A nanobody against a bacterial thioredoxin family protein

The surface that this nanobody covered lay where the ends of two helices met a beta sheet and the start of the target's chain. It combined exposed leucines, a glycine-containing turn with accessible backbone, and several acidic side chains. The target was a bacterial protein of the thioredoxin family. All the structures and outcomes here came from computer predictions assessed at the interface, and none was measured.

The target sequence was: MSLAVIKFSSEECGICHKMSFYDKKVAEELGLEFIDVKMQDTTAYRKYRKILLTQYPDKSEMGWPTYIICNSPEGEFQIVGEVKGGHPKGEFRSRLQEVLDSTGNQN

The starting nanobody was: DVQLVESGGGVVQPGGSLRLSCVASGYTGSILFMGWYRQAPGKEREKVAHIYRTGIIDYADSAKGRFTISRDESKNTVYLQMNSLRPEDTAAYYCRAYDSKAGKTYWGQGTLVTVSS

Predicted structure:
Amino acid sequence: MSLAVIKFSSEECGICHKMSFYDKKVAEELGLEFIDVKMQDTTAYRKYRKILLTQYPDKSEMGWPTYIICNSPEGEFQIVGEVKGGHPKGEFRSRLQEVLDSTGNQN
Amino acid sequence: DVQLVESGGGVVQPGGSLRLSCVASGYTGSILFMGWYRQAPGKEREKVAHIYRTGIIDYADSAKGRFTISRDESKNTVYLQMNSLRPEDTAAYYCRAYDSKAGKTYWGQGTLVTVSS
Repeated sequence: MSLAVIKFSSEECGICHKMSFYDKKVAEELGLEFIDVKMQDTTAYRKYRKILLTQYPDKSEMGWPTYIICNSPEGEFQIVGEVKGGHPKGEFRSRLQEVLDSTGNQN
Repeated sequence: DVQLVESGGGVVQPGGSLRLSCVASGYTGSILFMGWYRQAPGKEREKVAHIYRTGIIDYADSAKGRFTISRDESKNTVYLQMNSLRPEDTAAYYCRAYDSKAGKTYWGQGTLVTVSS
């Protein structure tokens, strides 16, 4: 089982750029692999967006950035939580920690 | 602060097994996860496995199917059972803990594992 954060982003997204100064480092401090999926990488973006919309069809209105916390991103992609939008570093860390603390109750 | 002490390293033949232990002491109540990393000579330190306080377990691809991480909460101890060892598993193995309240990572001193043919 492999635990990761998938960031859905765009090179033209100012908030995505501001978050990039710390979002990967924070995720890695929390033990998460970090995958940045930019709209401009059309192959990766379509792949992960298709998988996401299959499981959460109402996410078609997803804004940028959106962080999807998942396990097995290369296998049976299972979403365990999300963080919507940009946040200050401390709040971003807290939101990721909340997702990780809540997943042990799901089975 | 958190202190981590590893033990259980040694020399083993290919195909052998070792069990590593990491004992945590100090302010352990806000540890979000503990885990094992390794560093082979001339290489970067890499993840082997994590165990989160919620019970979620995360393995690197190189560890899947051969290594098992586990926890004894009564002893503040995390284990790494390493089976089917290969020469490429030769490394210093380090325990890591992340304290979510302090926002800090702690490392142990490391324990050496040598797998030699």

Numbering ran sequentially along each chain, with no antibody scheme. A script chose mutations in the nanobody, and each mutant was built on and compared with the best design so far, the incumbent.

The first mutant was Arg96Tyr, in CDR3, where the arginine hydrogen-bonded to the backbone of target Glu28 and Glu29. Predicted binding was weaker. The tyrosine mutant could not be placed with confidence. Arginine probably suited this spot because it could reach the carbonyls at the end of a helix and bring positive charge to an acidic patch.

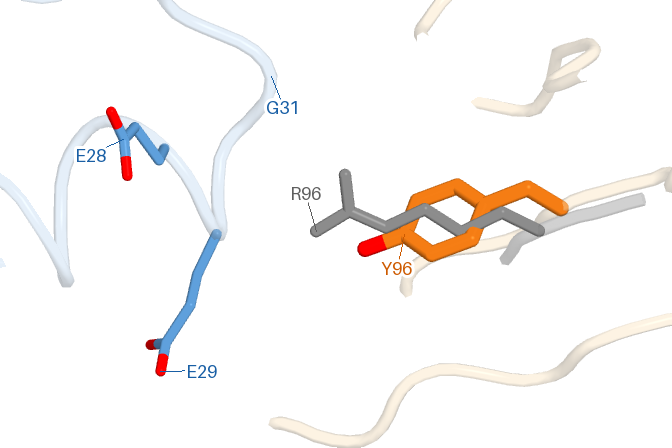
Arg96Tyr is shown near target Glu28, Glu29 and Gly31, with the old side chain gray, the new one orange and the target blue. Dashes in these pictures mark polar contacts in a single prediction; the text counts only contacts that most of the models share.

Next came Phe33Trp/Ile57Asn. In CDR1, Phe33 rested on target Leu30 and Gly31, while Ile57 in CDR2 only grazed target Met1. This mutant was expected to be a much weaker binder, and no reliable arrangement emerged. Tryptophan may have been too large to lie against the turn, although the effect of Asn57 could not be separated out.

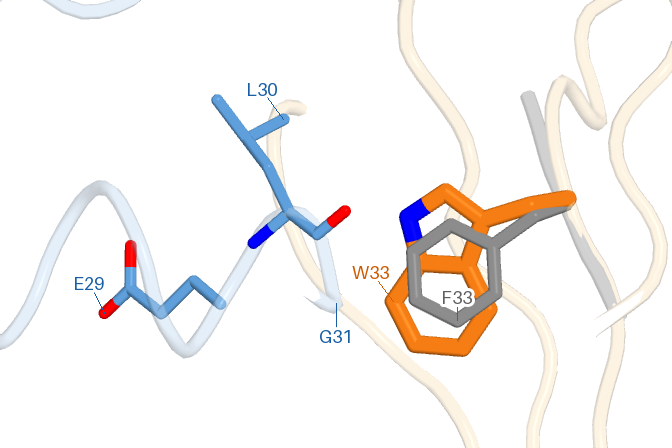
Phe33Trp is overlaid on the earlier pose, beside target Glu29, Leu30 and Gly31.

His50Leu changed a CDR2 histidine that lay against target Gly31 and hydrogen-bonded to its backbone. It ranked far worse, with no dependable model of the complex. Leucine could not make that hydrogen bond, which may have mattered with the neighbouring residues as they then stood.

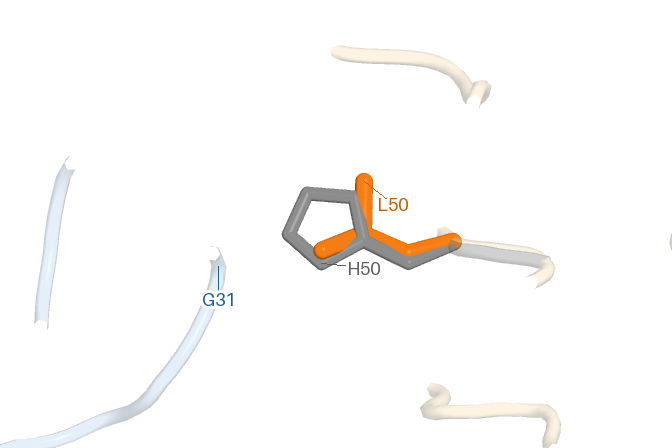
His50Leu is laid onto the earlier pose next to target Gly31.

Thr54Ala shortened a CDR2 residue that touched target Asp101 and hydrogen-bonded to the backbone of target Leu100. The mutation was predicted to strengthen binding, and this mutant became the incumbent. Alanine kept the contact with Asp101 and gave up the hydrogen bond. The contacts did not explain the gain, though a smaller side chain may have sat more easily against the end of the helix.

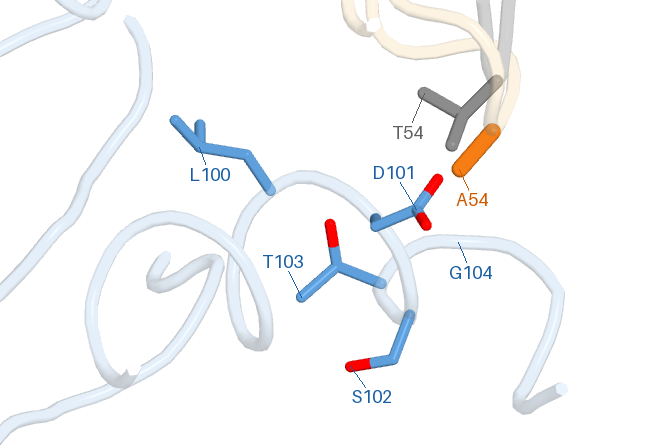
Thr54Ala is shown with the target stretch from Leu100 to Gly104.

In Phe33Arg/Ile56Asp/Tyr59His, three residues changed together. Phe33 covered target Leu30 and Gly31, Ile56 leaned on target Leu3 and Leu100, and Tyr59 shared a backbone-to-backbone hydrogen bond with target Met1. Predicted binding was far weaker, and the binder's placement became uncertain. Putting charges against the target's leucines was a plausible cause, but no single mutation could be blamed.

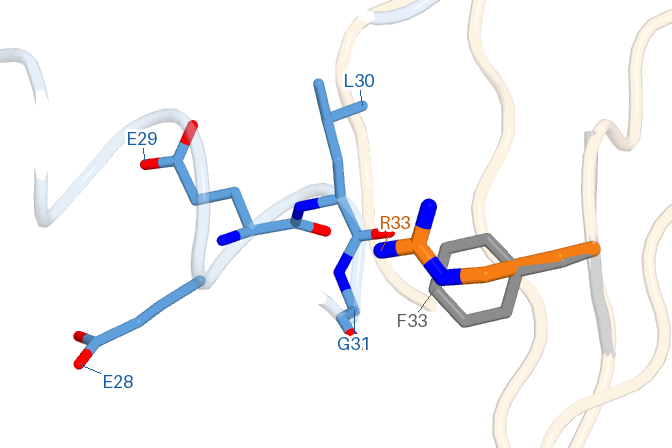
Phe33Arg is superimposed on the earlier pose, with target Glu28 to Gly31.

His50Leu then returned in His50Leu/Asp58Ser. His50 had its contact and hydrogen bond with target Gly31, while Asp58 touched target Ser2 and Leu3 and hydrogen-bonded to the backbone of Leu3. The pair was predicted to bind better, and both mutations were carried forward.

Leu50 still lay on Gly31, and Ser58 kept both interactions with Leu3. The binder's framework residue Lys47 gained a hydrogen bond to the Gly31 backbone, while Phe33 lost touch with that glycine. Since His50Leu had fared badly before, its effect apparently depended on context, which now included Ala54 and Ser58. Perhaps a neutral serine was easier to accommodate than an aspartate beside the new leucine.

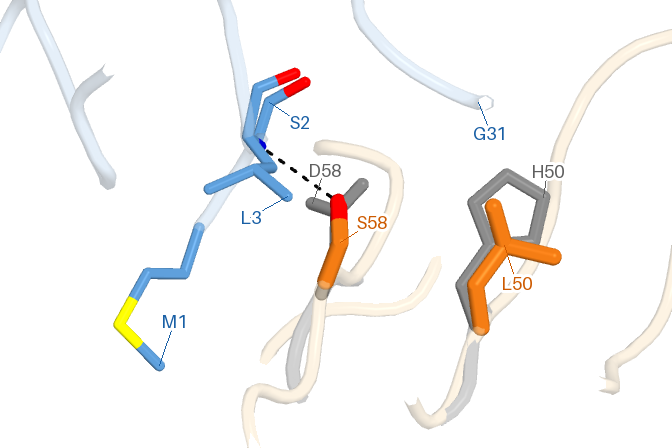
Asp58Ser and His50Leu are shown with target Met1, Ser2, Leu3 and Gly31.

The next mutant was Ile56Leu/Ile57Val/Gly103Pro. Ile56 sat against target Leu3 and Leu100, the backbone of Ile57 now hydrogen-bonded to target Asn71, and Gly103 in CDR3 had no consistent partner. It ranked better and took over as the incumbent. Leu56 kept both leucine contacts, Val57 only brushed target Met1 and Leu3, and Pro103 came to rest on target Arg93. The proline may have added contact surface and stiffened its loop, but the credit belonged to the three mutations as a group.

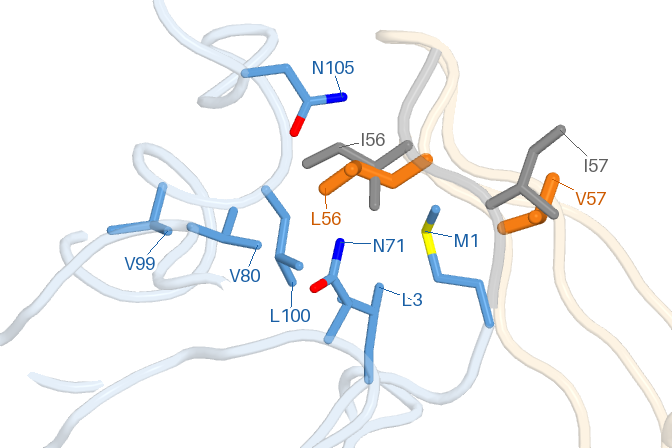
Ile56Leu and Ile57Val are shown among target residues including Met1, Leu3, Asn71 and Leu100.

Tyr59Leu altered the residue whose backbone paired with that of target Met1. Predicted binding was about the same, so the incumbent stayed. Leucine kept the hydrogen bond, consistent with an interaction that did not need the tyrosine ring.

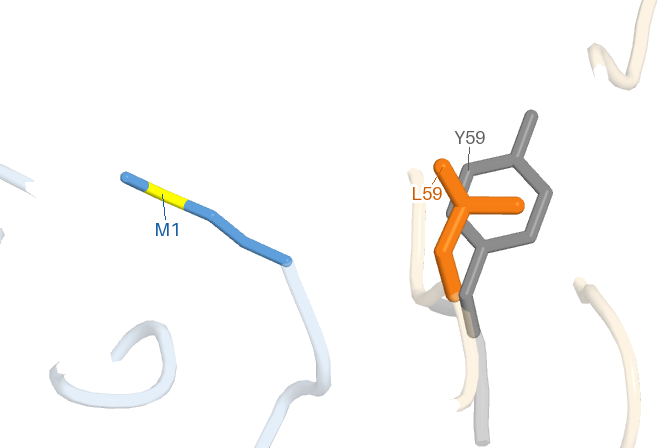
Tyr59Leu is shown beside target Met1.

Phe33Leu/Val57Thr/Ser58Asp followed. Phe33 contacted target Leu30, Val57 skimmed target Met1 and Leu3, and Ser58 touched Leu3 and hydrogen-bonded to its backbone. The combination was predicted to weaken binding greatly, leaving no trustworthy pose. It recreated the pairing of Leu50 with Asp58 that had ranked poorly earlier, although losing the aromatic ring at position 33 could equally have been responsible.

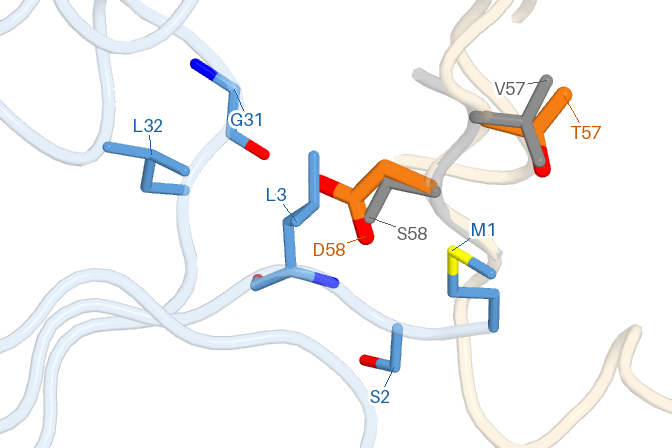
Ser58Asp and Val57Thr are overlaid on the earlier pose, near target Met1 to Leu3, Gly31 and Leu32.

Tyr98Ile/Pro103Leu lay within CDR3. Tyr98 rested on target Leu30 and hydrogen-bonded to target Gln97, and Pro103 touched target Arg93. This mutant ranked far worse. Leu103 still met Arg93, but Ile98 made only glancing contact with target Glu29 and Arg93.

Elsewhere, binder Leu32 lost target Asp101, and Arg96 lost its bond to the Glu29 backbone. New interactions of Phe33 and Tyr52 with target Gly31 evidently did not compensate. Isoleucine was probably too short to span the two helices as tyrosine had, though the loss of proline may also have counted.

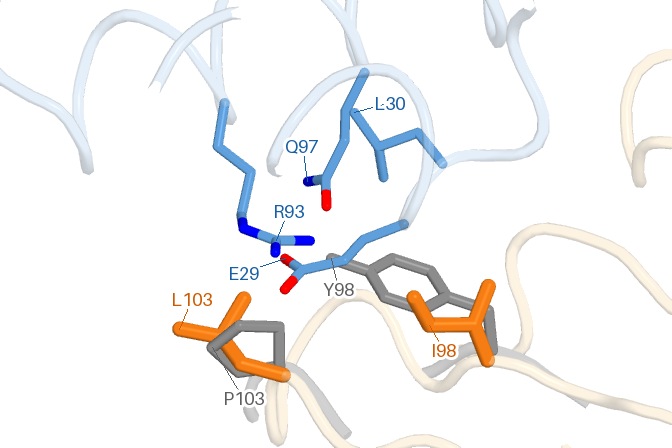
Tyr98Ile and Pro103Leu are shown with target Glu29, Leu30, Arg93 and Gln97.

Arg53Ile replaced the CDR2 arginine that formed a salt bridge with target Asp101. The mutant was expected to be a far weaker binder, and the prediction gave it no convincing position. Because this mutation stood alone, it pointed clearly to Arg53. The likely reason was that isoleucine left an acidic side chain without its positive partner.

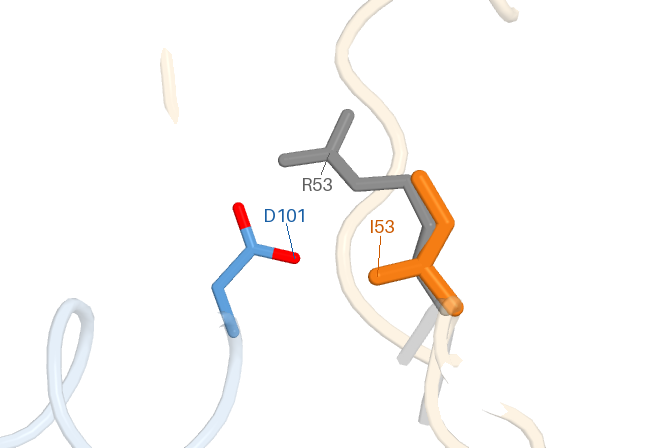
Arg53Ile is laid onto the earlier pose beside target Asp101.

In Tyr52Val/Tyr59Phe, two CDR2 tyrosines changed. Tyr52 contacted target Leu3 and Leu100 and hydrogen-bonded to the backbone of target Leu30, while Tyr59 had its backbone link to target Met1. Predicted binding was much weaker, with no firm picture of the complex. Position 59 had already tolerated leucine, so suspicion fell on Val52, which lacked both the reach and the hydroxyl of tyrosine.

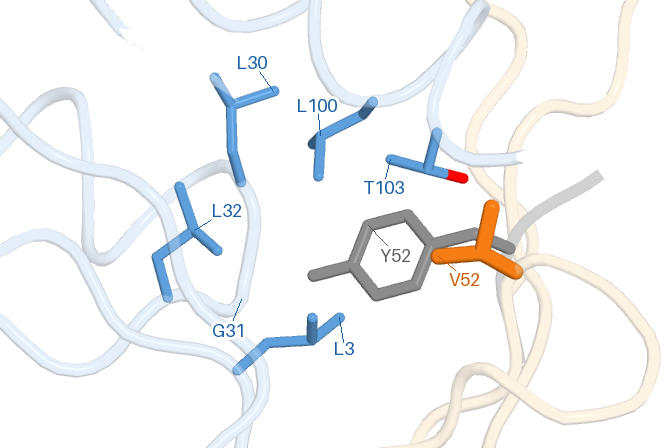
Tyr52Val is shown among target Leu3, Leu30, Gly31, Leu32, Leu100 and Thr103.

Ala54Tyr/Tyr98Ile changed the alanine against target Asp101 and the tyrosine that linked target Leu30 and Gln97. It was predicted to bind far worse, and its orientation on the target was unresolved. Ile98 had already appeared in a poorly ranked mutant. A large ring at position 54 might also have crowded the helix end, but the pair could not establish that.

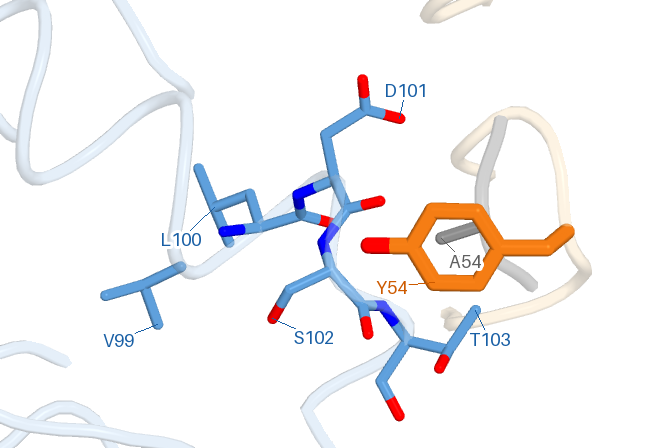
Ala54Tyr is superimposed on the earlier pose, with target Val99 to Thr103.

Then came Leu56Tyr/Tyr98Phe/Pro103Asn. Leu56 lay against target Leu3 and Leu100, Tyr98 engaged target Leu30 and Gln97, and Pro103 met target Arg93. The mutant ranked much worse and yielded no credible complex. Extra bulk at 56, the missing hydroxyl at 98 and a more flexible loop at 103 were all possible causes.

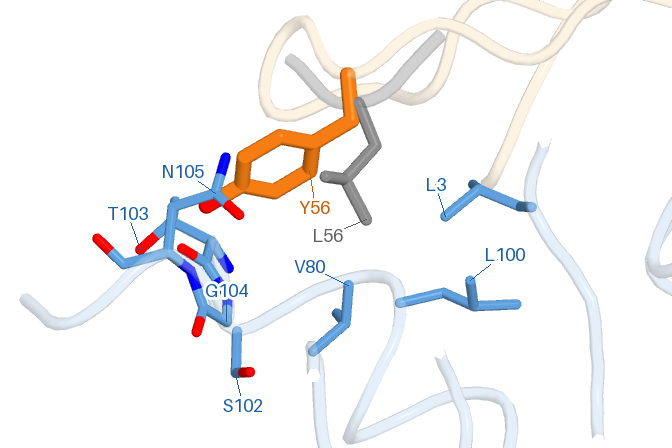
Leu56Tyr is overlaid on the earlier pose, among target residues including Leu3, Val80 and Leu100.

Tyr59Asn put a small polar residue at the position whose backbone bonded to target Met1. Predicted binding was essentially unchanged, and the incumbent was kept. Asn59 only grazed target Met1 and Ser2, and the hydrogen bond was gone. Even that bond, then, seemed to contribute little.

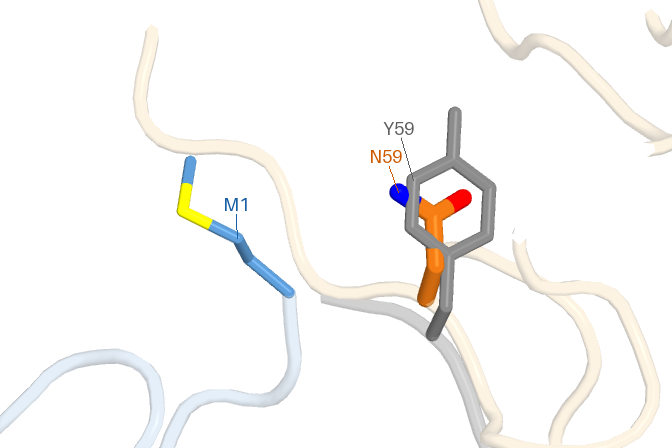
Tyr59Asn is shown next to target Met1.

Leu56Asn/Tyr59Gln changed the leucine that met target Leu3 and Leu100, along with the tyrosine beside target Met1. This pair was predicted to weaken binding sharply, and the binder could not be positioned reliably. Given the tolerance of position 59, the likelier cause was Asn56, a polar amide where the target offered hydrocarbon.

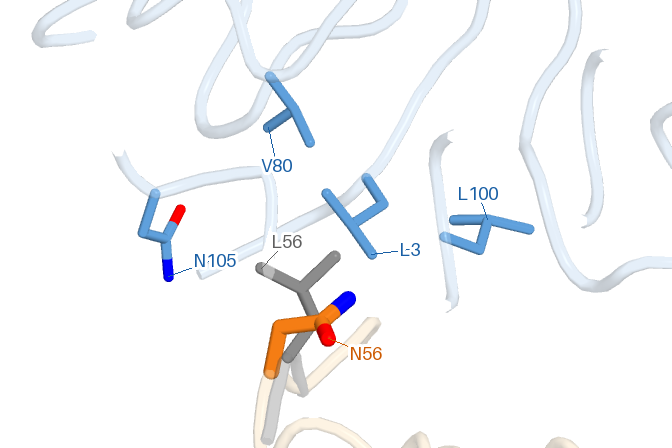
Leu56Asn is laid onto the earlier pose near target Leu3, Val80, Leu100 and Asn105.

Leu50His/Tyr98Asn restored histidine at the position lying on target Gly31 and replaced the tyrosine that reached target Leu30 and Gln97. Predicted binding was far weaker. His50 still touched Gly31, while Asn98 exchanged the tyrosine's contacts for a hydrogen bond to the backbone of target Glu29.

Phe33 and Tyr52 gained interactions with Gly31, but Lys47 lost its bond there, binder Leu32 left target Asp101, and Leu56 left target Leu100. The shift partly resembled that of Tyr98Ile/Pro103Leu, suggesting that Tyr98 helped hold the binder against the helix carrying Asp101. A contribution from His50 could not be excluded.

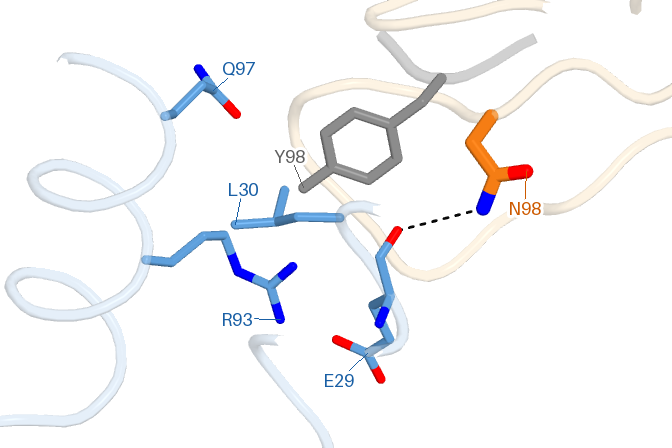
Tyr98Asn is shown with target Glu29, Leu30, Arg93 and Gln97.

The next pair was Tyr52Ile/Ser100Asn. Tyr52 touched target Leu3 and Leu100 and bonded to the backbone of target Leu30. Ser100, in CDR3, lay against target Gln97 and hydrogen-bonded to it through its own backbone. The mutant ranked far worse, with no settled binding mode. As with valine, a branched aliphatic residue probably could not do the work of Tyr52, though again the mutation was not tested alone.

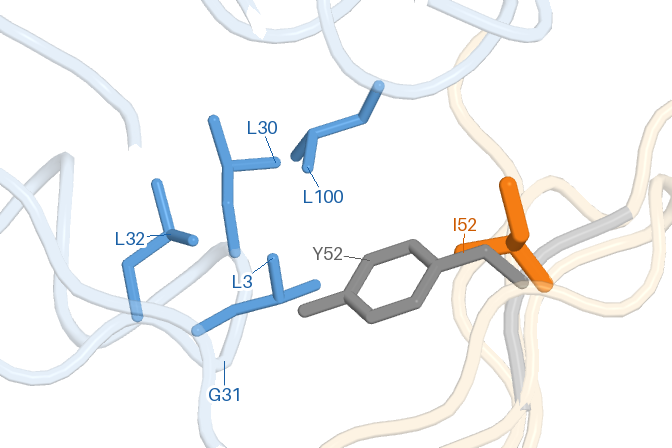
Tyr52Ile is superimposed on the earlier pose, with target Leu3, Leu30, Gly31, Leu32 and Leu100.

Ser100Pro changed that same serine, with its contact and backbone hydrogen bond to target Gln97. It was predicted to bind worse. Proline still touched Gln97, but the hydrogen bond disappeared, probably because proline had no backbone NH to donate.

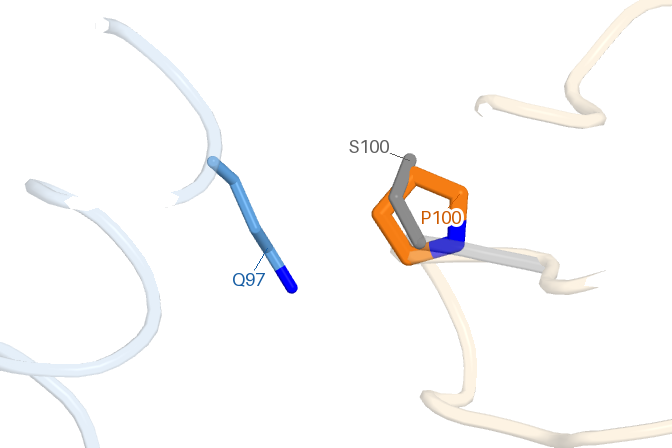
Ser100Pro is shown beside target Gln97.

The best design overall was therefore the incumbent carrying His50Leu/Thr54Ala/Ile56Leu/Ile57Val/Asp58Ser/Gly103Pro. It ranked far better than the starting nanobody, and its interface was predicted with confidence.

Its sequence was: DVQLVESGGGVVQPGGSLRLSCVASGYTGSILFMGWYRQAPGKEREKVALIYRAGLVSYADSAKGRFTISRDESKNTVYLQMNSLRPEDTAAYYCRAYDSKAPKTYWGQGTLVTVSS

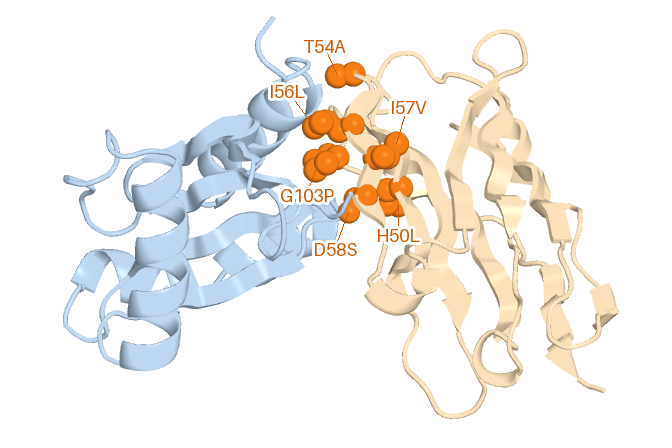
The whole final complex is shown with the target pale blue, the binder pale orange and the side chains that differ from the start as orange spheres.

Taken together, the predictions favored a hydrophobic centre with well-placed polar partners around it. Target Leu3 and Leu100 were best met by tyrosine at binder position 52 and a medium aliphatic residue at 56, and target Leu30 by Phe33 and Tyr98. Both tyrosines combined a ring contact with a hydrogen bond. Every mutant that replaced Phe33, Tyr52 or Tyr98 ranked far worse, though always in company with other mutations.

Single mutations gave the clearest evidence at the rim. There the predictions favored Arg53 opposite target Asp101, Arg96 at the backbone of target Glu29, a small alanine at 54, and a residue at 100 whose backbone could bond to target Gln97. Leu50 with Ser58, and Pro103 with Leu56 and Val57, were favored as sets, while position 59 accepted quite different side chains.

The predictions argued against removing either arginine, putting charged or polar groups against the target's leucines, shortening the two central tyrosines, placing proline at 100, and pairing Leu50 with Asp58.